Shaping a nanobody against the endoribonuclease YoeB

The target was the bacterial endoribonuclease YoeB: MNLAFTPTGWDDLNYWADRDRATYKKVRVLLKEVVRTPFEGTGKPEPLKYQLGNVWSRRITQEHRLVYAVEDEQIVVLAARFHYGE

The starting nanobody, numbered sequentially rather than by an antibody scheme, was: QVQLVESGGGVVQPGRSLRLSCAASGFTVRNFSMGWYRQAPGKQRELVASILSIADYTNYADSVKGRFTISRDNSKNTMYLQMNSLKPEDTAVYYCAKMAGILGDEIDYWGQGTQVTVSS

Predicted complex (target, then binder):
Amino acid sequence: MNLAFTPTGWDDLNYWADRDRATYKKVRVLLKEVVRTPFEGTGKPEPLKYQLGNVWSRRITQEHRLVYAVEDEQIVVLAARFHYGE
Amino acid sequence: QVQLVESGGGVVQPGRSLRLSCAASGFTVRNFSMGWYRQAPGKQRELVASILSIADYTNYADSVKGRFTISRDNSKNTMYLQMNSLKPEDTAVYYCAKMAGILGDEIDYWGQGTQVTVSS
Repeated sequence: MNLAFTPTGWDDLNYWADRDRATYKKVRVLLKEVVRTPFEGTGKPEPLKYQLGNVWSRRITQEHRLVYAVEDEQIVVLAARFHYGE
Repeated sequence: QVQLVESGGGVVQPGRSLRLSCAASGFTVRNFSMGWYRQAPGKQRELVASILSIADYTNYADSVKGRFTISRDNSKNTMYLQMNSLKPEDTAVYYCAKMAGILGDEIDYWGQGTQVTVSS
């Protein structure tokens, strides 16, 4: 299953790579799990309730979540960092 | 005060198009996940399309993929649903919805609904 990034998801991954090595490694471990087992694994995977069961989140830290969409032939990483709402 | 006002519904023949609008006030549409839901007689309300505040990711029910397009115009604070190649099965009351928070775990507000009827 291919892994794809939106611009936001890509920027978030690089944000961690540039600023917080431990969080970056955790995100990478989560991404490996997501590709192998999209709906189960670490980080308390949960579907977003009001979508079609295809958008999921996992905890990276207390504050930050990995948000991804499971599509037929790919996983799309939507975000990997809390965004303040702007 | 949050308000959502749908418009653009009507009676059309199969194969025709309609564009629904959801004019929002009391919040900025860009900052929240939003969606179009529909309810046909005797059925439960179902998601048709959504646009997430995160990455503007759009999601579509299988029954409408390739025919419907969700979008928003931030300058008009309005969400749209372009509905092409309409089928009788698309007949329903269409509602716009504002979701709570960045993850969209709850629906805060519903519009009043607009009727779409597809019949020959």

Every structure and every statement about binding here came from computation, not from experiment.

The first candidate, Y57R/D105E, was expected to reduce affinity relative to the starting design, which served as the reference. In the binder's CDR2, Y57 had rested against target A69 and L78 and hydrogen-bonded to E71. Arginine kept only the L78 contact, despite the acidic partner nearby. Position 105 in CDR3 stayed peripheral, so losing the tyrosine was the likelier cause.

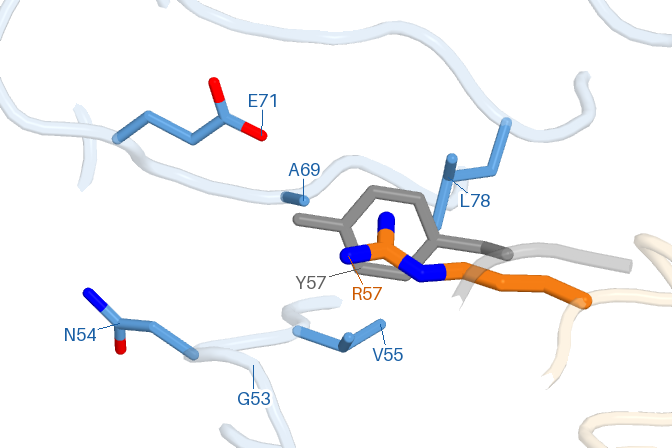
Y57R near target A69, E71 and L78, with the old side chain gray, the new one orange and target residues blue. Here and below, any dashes link polar atoms that lie close in one sampled model; the text goes by what most predictions agree on, which may be fewer bonds.

With N31R/L52E, predicted affinity fell sharply. Binder N31 in CDR1 had only grazed target G85 and E86, while binder L52 in CDR2 had leaned on target Q51. The variant could not be placed reliably, so an unfavorable buried charge at position 52 remained only a possible explanation.

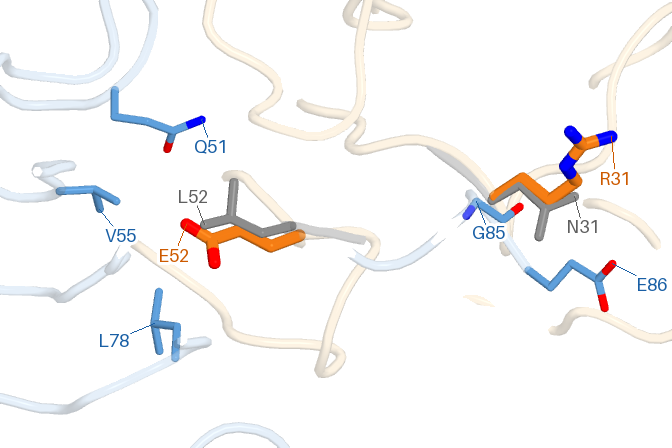
L52E and N31R laid onto the reference pose, near target Q51, L78, G85 and E86.

The CDR2 pair A55L/N59T weakened the modelled interaction. At binder position 55, leucine exchanged alanine's contact with target T6 for L78 and A79. At 59, threonine lost asparagine's hydrogen bonds to target Q51 and N54, a loss the new nonpolar packing may not have covered.

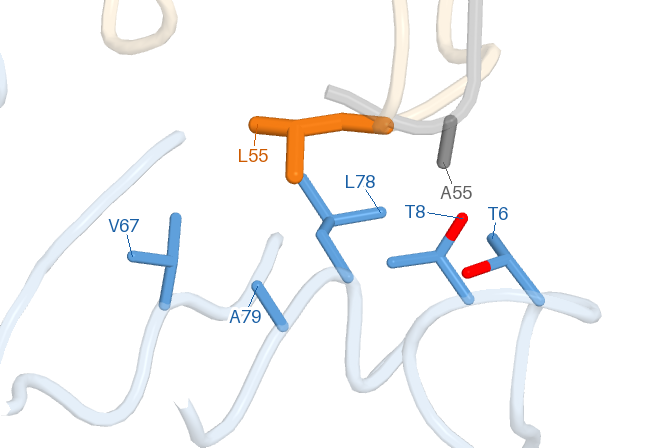
A55L among target T6, L78 and A79.

N31M/L52D was predicted to be severely damaging. An acid again replaced the binder leucine lying against target Q51, and again no dependable binding geometry emerged. The repetition suggested that position 52 disfavored negative charge, although the peripheral N31 had changed both times.

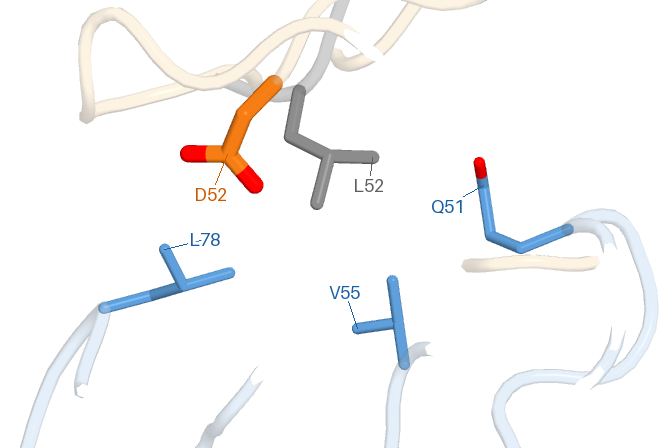
L52D laid onto the reference pose, near target Q51, V55 and L78.

Y57F/I107V was expected to reduce affinity greatly. Phenylalanine lacked the hydroxyl that binder Y57 had offered target E71, and valine shortened the CDR3 side chain lying on target Y50. Either loss could have mattered, but the modelled complex was too uncertain to tell.

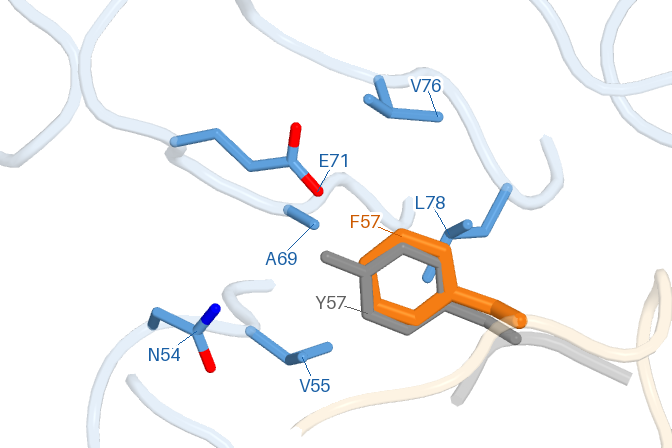
Y57F with target A69, E71 and L78.

N31S/I102L was predicted to be tolerated, with no real gain, and was not carried forward. Binder position 31 stayed at the rim. In CDR3, I102 had merely brushed target H83, whereas leucine settled against F82, apparently too modest a change to matter.

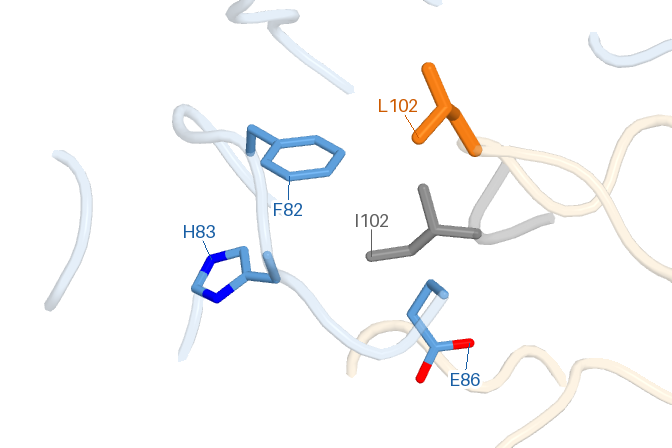
I102L beside target F82 and H83.

Predicted affinity fell with L52F/N59H. Binder F52 reached the hydrophobic target residues V67 and L78 in place of Q51. H59 lay against target L52 but gave up the hydrogen bonds to Q51 and N54, and framework Y37 lost its bond to the target Y50 backbone. These polar losses may have outweighed the ring's packing.

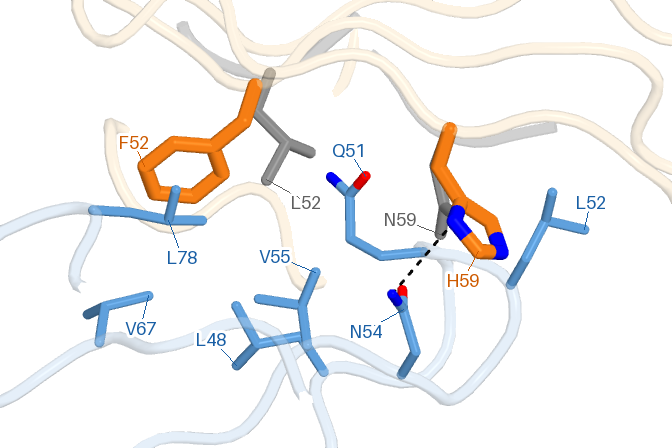
L52F and N59H with target Q51, L52, N54, V67 and L78.

F32Y/L52F/I102W was expected to enhance affinity and became the reference. Where isoleucine had hardly reached the target, binder W102 spread across R65, V67, A79, R81, F82 and H83. A broad indole ring suits such a patch of aromatic rings, aliphatic groups and arginine stems. Binder F52 covered target L48, V67 and L78, Y32 in CDR1 just reached G85, and the binder's I54 backbone gained a hydrogen bond to target T8. Tryptophan changed the contacts most, but the credit belonged to the set.

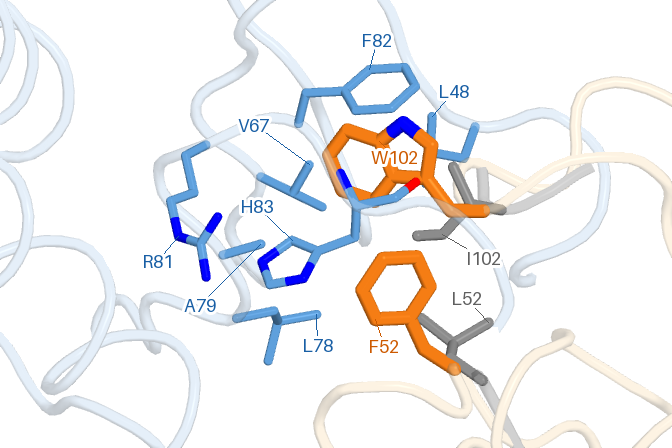
I102W and L52F with target L48, V67, L78, F82 and H83.

The CDR3 pair D105E/E106S strengthened the modelled interaction and was added to the reference. Both positions only skimmed target Y50 before and after, so their own contacts did not explain the gain. Elsewhere, binder S33 gained a hydrogen bond to target Q51, while binder S50 switched its bond from Q51 to the backbone of target L52.

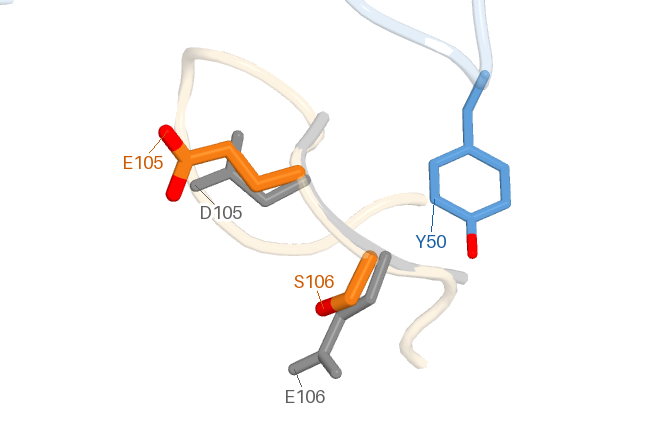
D105E and E106S near target Y50.

For S50V/I54H/L103Y, predicted affinity fell steeply. In CDR3, Y103 packed against target L48, R65, V67, F82 and H83 and added hydrogen bonds, far exceeding leucine's light touch. In CDR2, however, V50 lost serine's bond to the target L52 backbone, and H54 lay on target T8 instead of H83. Those losses, or crowding on the patch already occupied by binder W102, may have outweighed the added contacts.

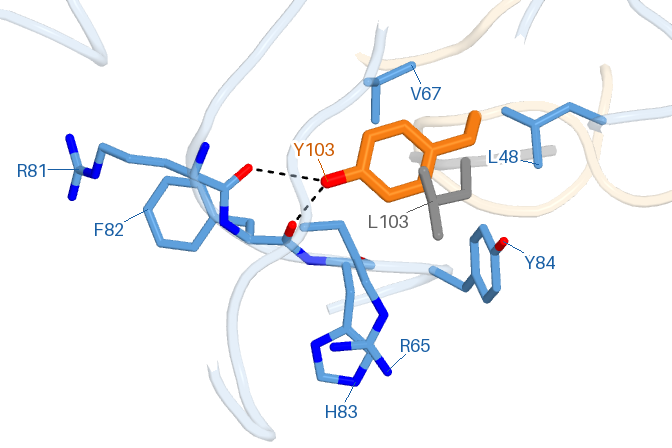
L103Y among target L48, R65, V67, F82 and H83.

F52L/W102E/S106R was predicted to be damaging. Binder L52 no longer reached target V67 and L78, and E102 retained only F82 from the tryptophan's broad footprint. R106 remained marginal beside target Y50, so the loss of the two rings was the more plausible cause.

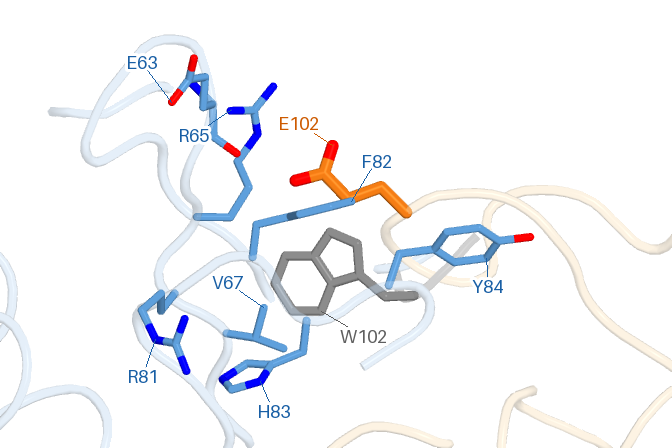
W102E with target R65, V67, R81, F82 and H83.

The modelled interaction got weaker with L103F/I107V. Binder F103 pressed more closely than leucine on target L48, R65 and V67, and V107 still met Y50, but binder F52 lost its contact with target Q51. A ring at 103 may have disturbed its neighbors, or valine may have covered Y50 less well; the contacts did not settle it.

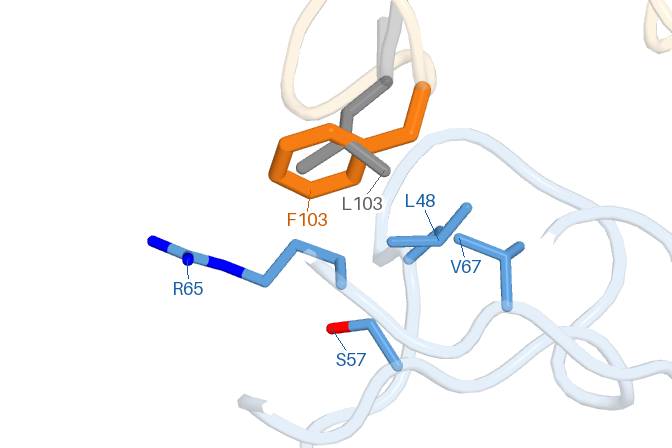
L103F beside target L48, R65 and V67.

N59F/W102D was expected to reduce affinity substantially. Binder F59 kept asparagine's contacts with target L52 and G53 and added V55, whereas D102 held only F82 and lost the hydrogen bond that tryptophan made to the H83 backbone in the reference. A short, charged side chain probably made a poor cover for this patch.

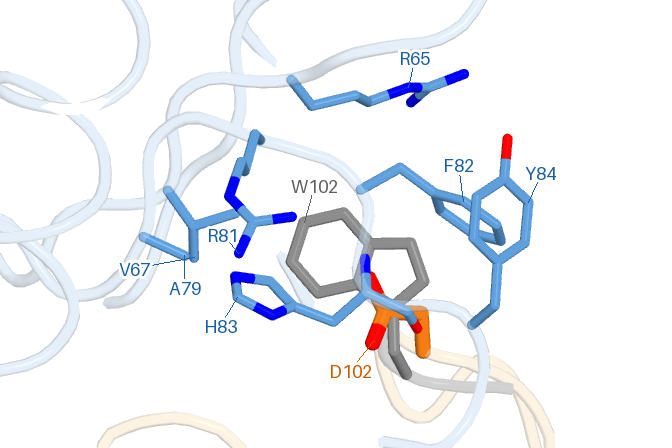
W102D with target R65, V67, A79, F82 and H83.

F52T/N59M brought a large fall in predicted affinity. Binder T52 scarcely reached target Q51 and L78 and lost V67 altogether. M59 lay against target Q51, L52 and V55 rather than L52 and G53, and the bond from binder I54 to target T8 disappeared. Threonine was probably too small and polar to fill the phenylalanine's place.

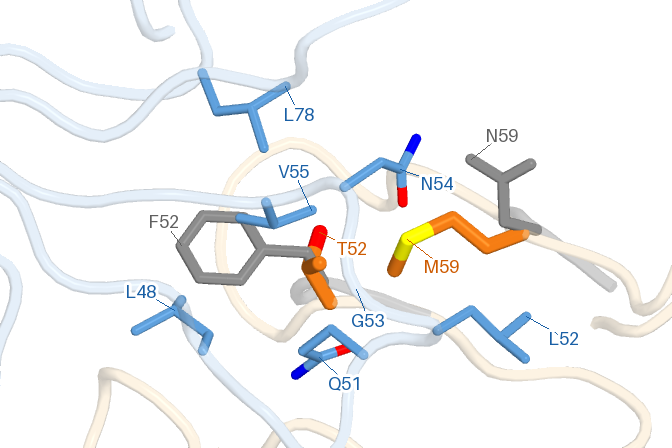
N59M and F52T with target Q51, L52, V55 and L78.

With F52L/W102P, the modelled interaction became much weaker. Binder P102 had no persistent contact with the target, and leucine at 52 only grazed target Q51 and L78. Both aromatic contacts with target V67 were therefore gone, and proline may also have constrained the CDR3 backbone.

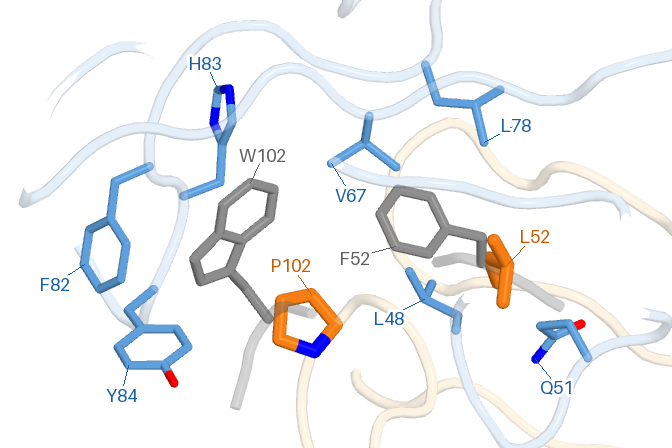
W102P and F52L with target Q51, V67, L78, F82 and H83.

N31D/F52L/W102P was predicted to be damaging, though less severely. Binder D31 lost asparagine's contact with target E86, perhaps through charge repulsion, while binder L52 kept only target Q51 and P102 only F82. Binder I54 regained packing on target L78, so a shifted fit may have softened the loss.

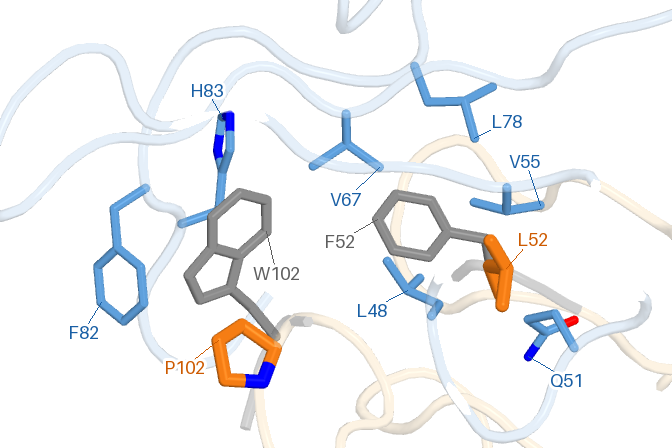
W102P and F52L with target Q51, V55, V67 and F82.

Predicted affinity held about level with F52L/M99Y, and the reference stayed. Leucine again gave up target V67 and L78. In CDR3, Y99 preserved methionine's packing on target Y50 and added a hydrogen bond to its backbone. A gain at one site plausibly offset a loss at the other.

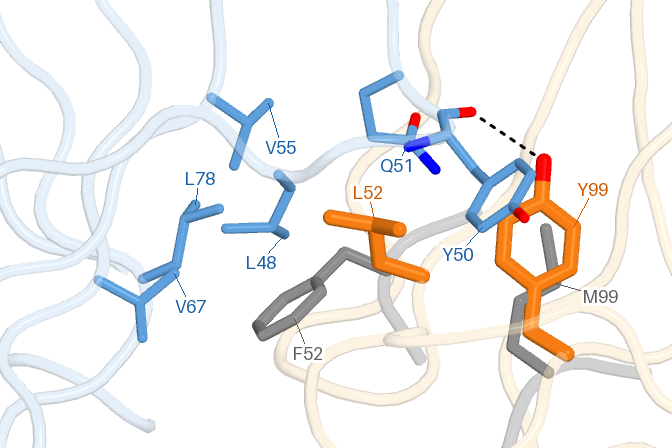
F52L and M99Y with target Y50, Q51, V67 and L78.

N31R/W102Q was predicted to be tolerated, leaving the reference unchanged. Binder R31 sat only loosely by target G85 and E86. Q102 covered less surface than tryptophan but still lay on target F82 and H83 and hydrogen-bonded to the backbones of R81 and H83. A neutral amide could apparently make up for lost packing by pairing with the main chain.

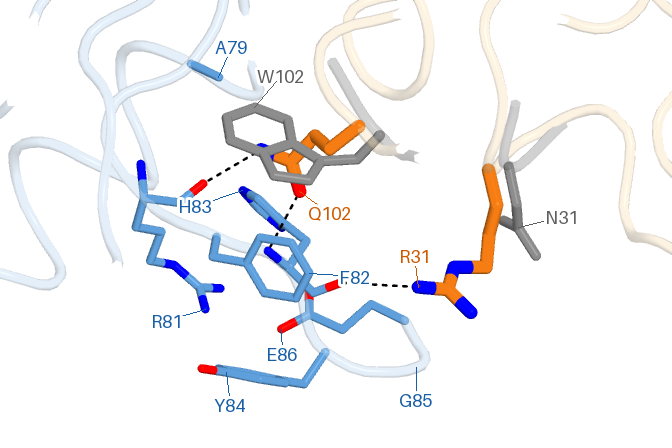
W102Q and N31R with target R81, F82, H83, G85 and E86.

S33N/M99Y was predicted to be advantageous and was kept. Binder Y99 again added a backbone hydrogen bond to its packing on target Y50, this time with binder F52 present and extending to target L48. In CDR1, N33 lost serine's bond to target Q51. Tyrosine was thus the likelier contributor, although it was never tested alone.

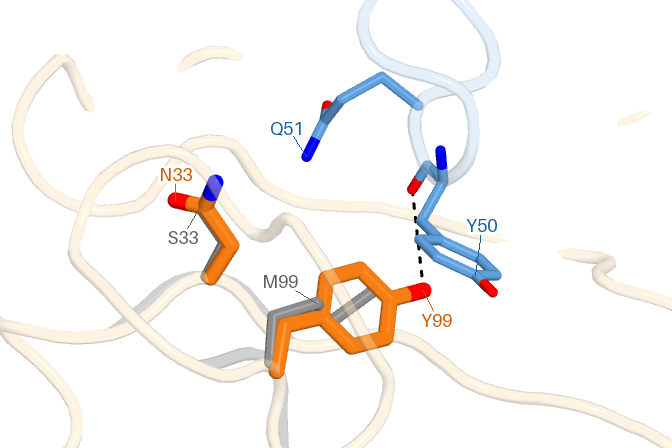
M99Y and S33N beside target Y50 and Q51.

That candidate was the best overall, with a confidently modelled interface and predicted affinity far above the start. It carried F32Y/S33N/L52F/M99Y/I102W/D105E/E106S: QVQLVESGGGVVQPGRSLRLSCAASGFTVRNYNMGWYRQAPGKQRELVASIFSIADYTNYADSVKGRFTISRDNSKNTMYLQMNSLKPEDTAVYYCAKYAGWLGESIDYWGQGTQVTVSS

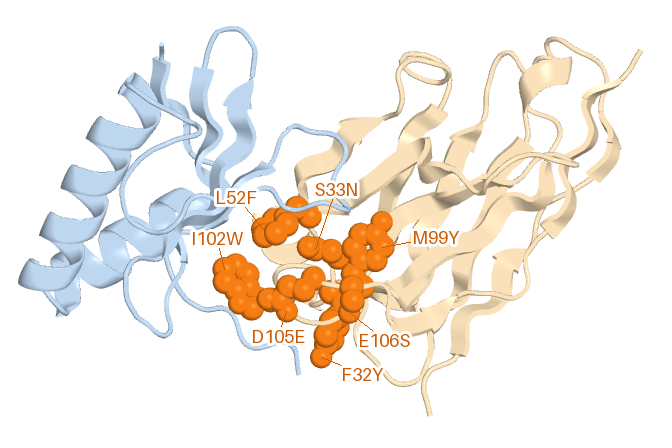
The final complex, with the target pale blue, the binder pale orange and side chains that differ from the start as orange spheres.

The predictions favored a binder that presented aromatic side chains from CDR2 and CDR3. Phenylalanine at binder position 52 covered target L48, Q51, V67 and L78. Tryptophan at 102 covered the adjoining target patch of R65, V67, A79 and R81 to H83, where glutamine, bonding to the backbone, appeared a workable alternative. Tyrosines at 57 and 99 each combined packing with a hydrogen bond, to target E71 and the Y50 backbone respectively. Around these, the favored design kept binder S50 and I54 bonded to target L52 and T8, N59 against target L52 and G53, and I107 on target Y50.

The predictions disfavored candidates with an acid or threonine at binder position 52, an acid or proline at 102, an aromatic ring at 103, or any of the replacements tried for Y57, N59 and I107. Because replacements always came in groups, these preferences were inferences. Together they pointed to covering the target's hydrophobic surface while preserving the hydrogen bonds around it.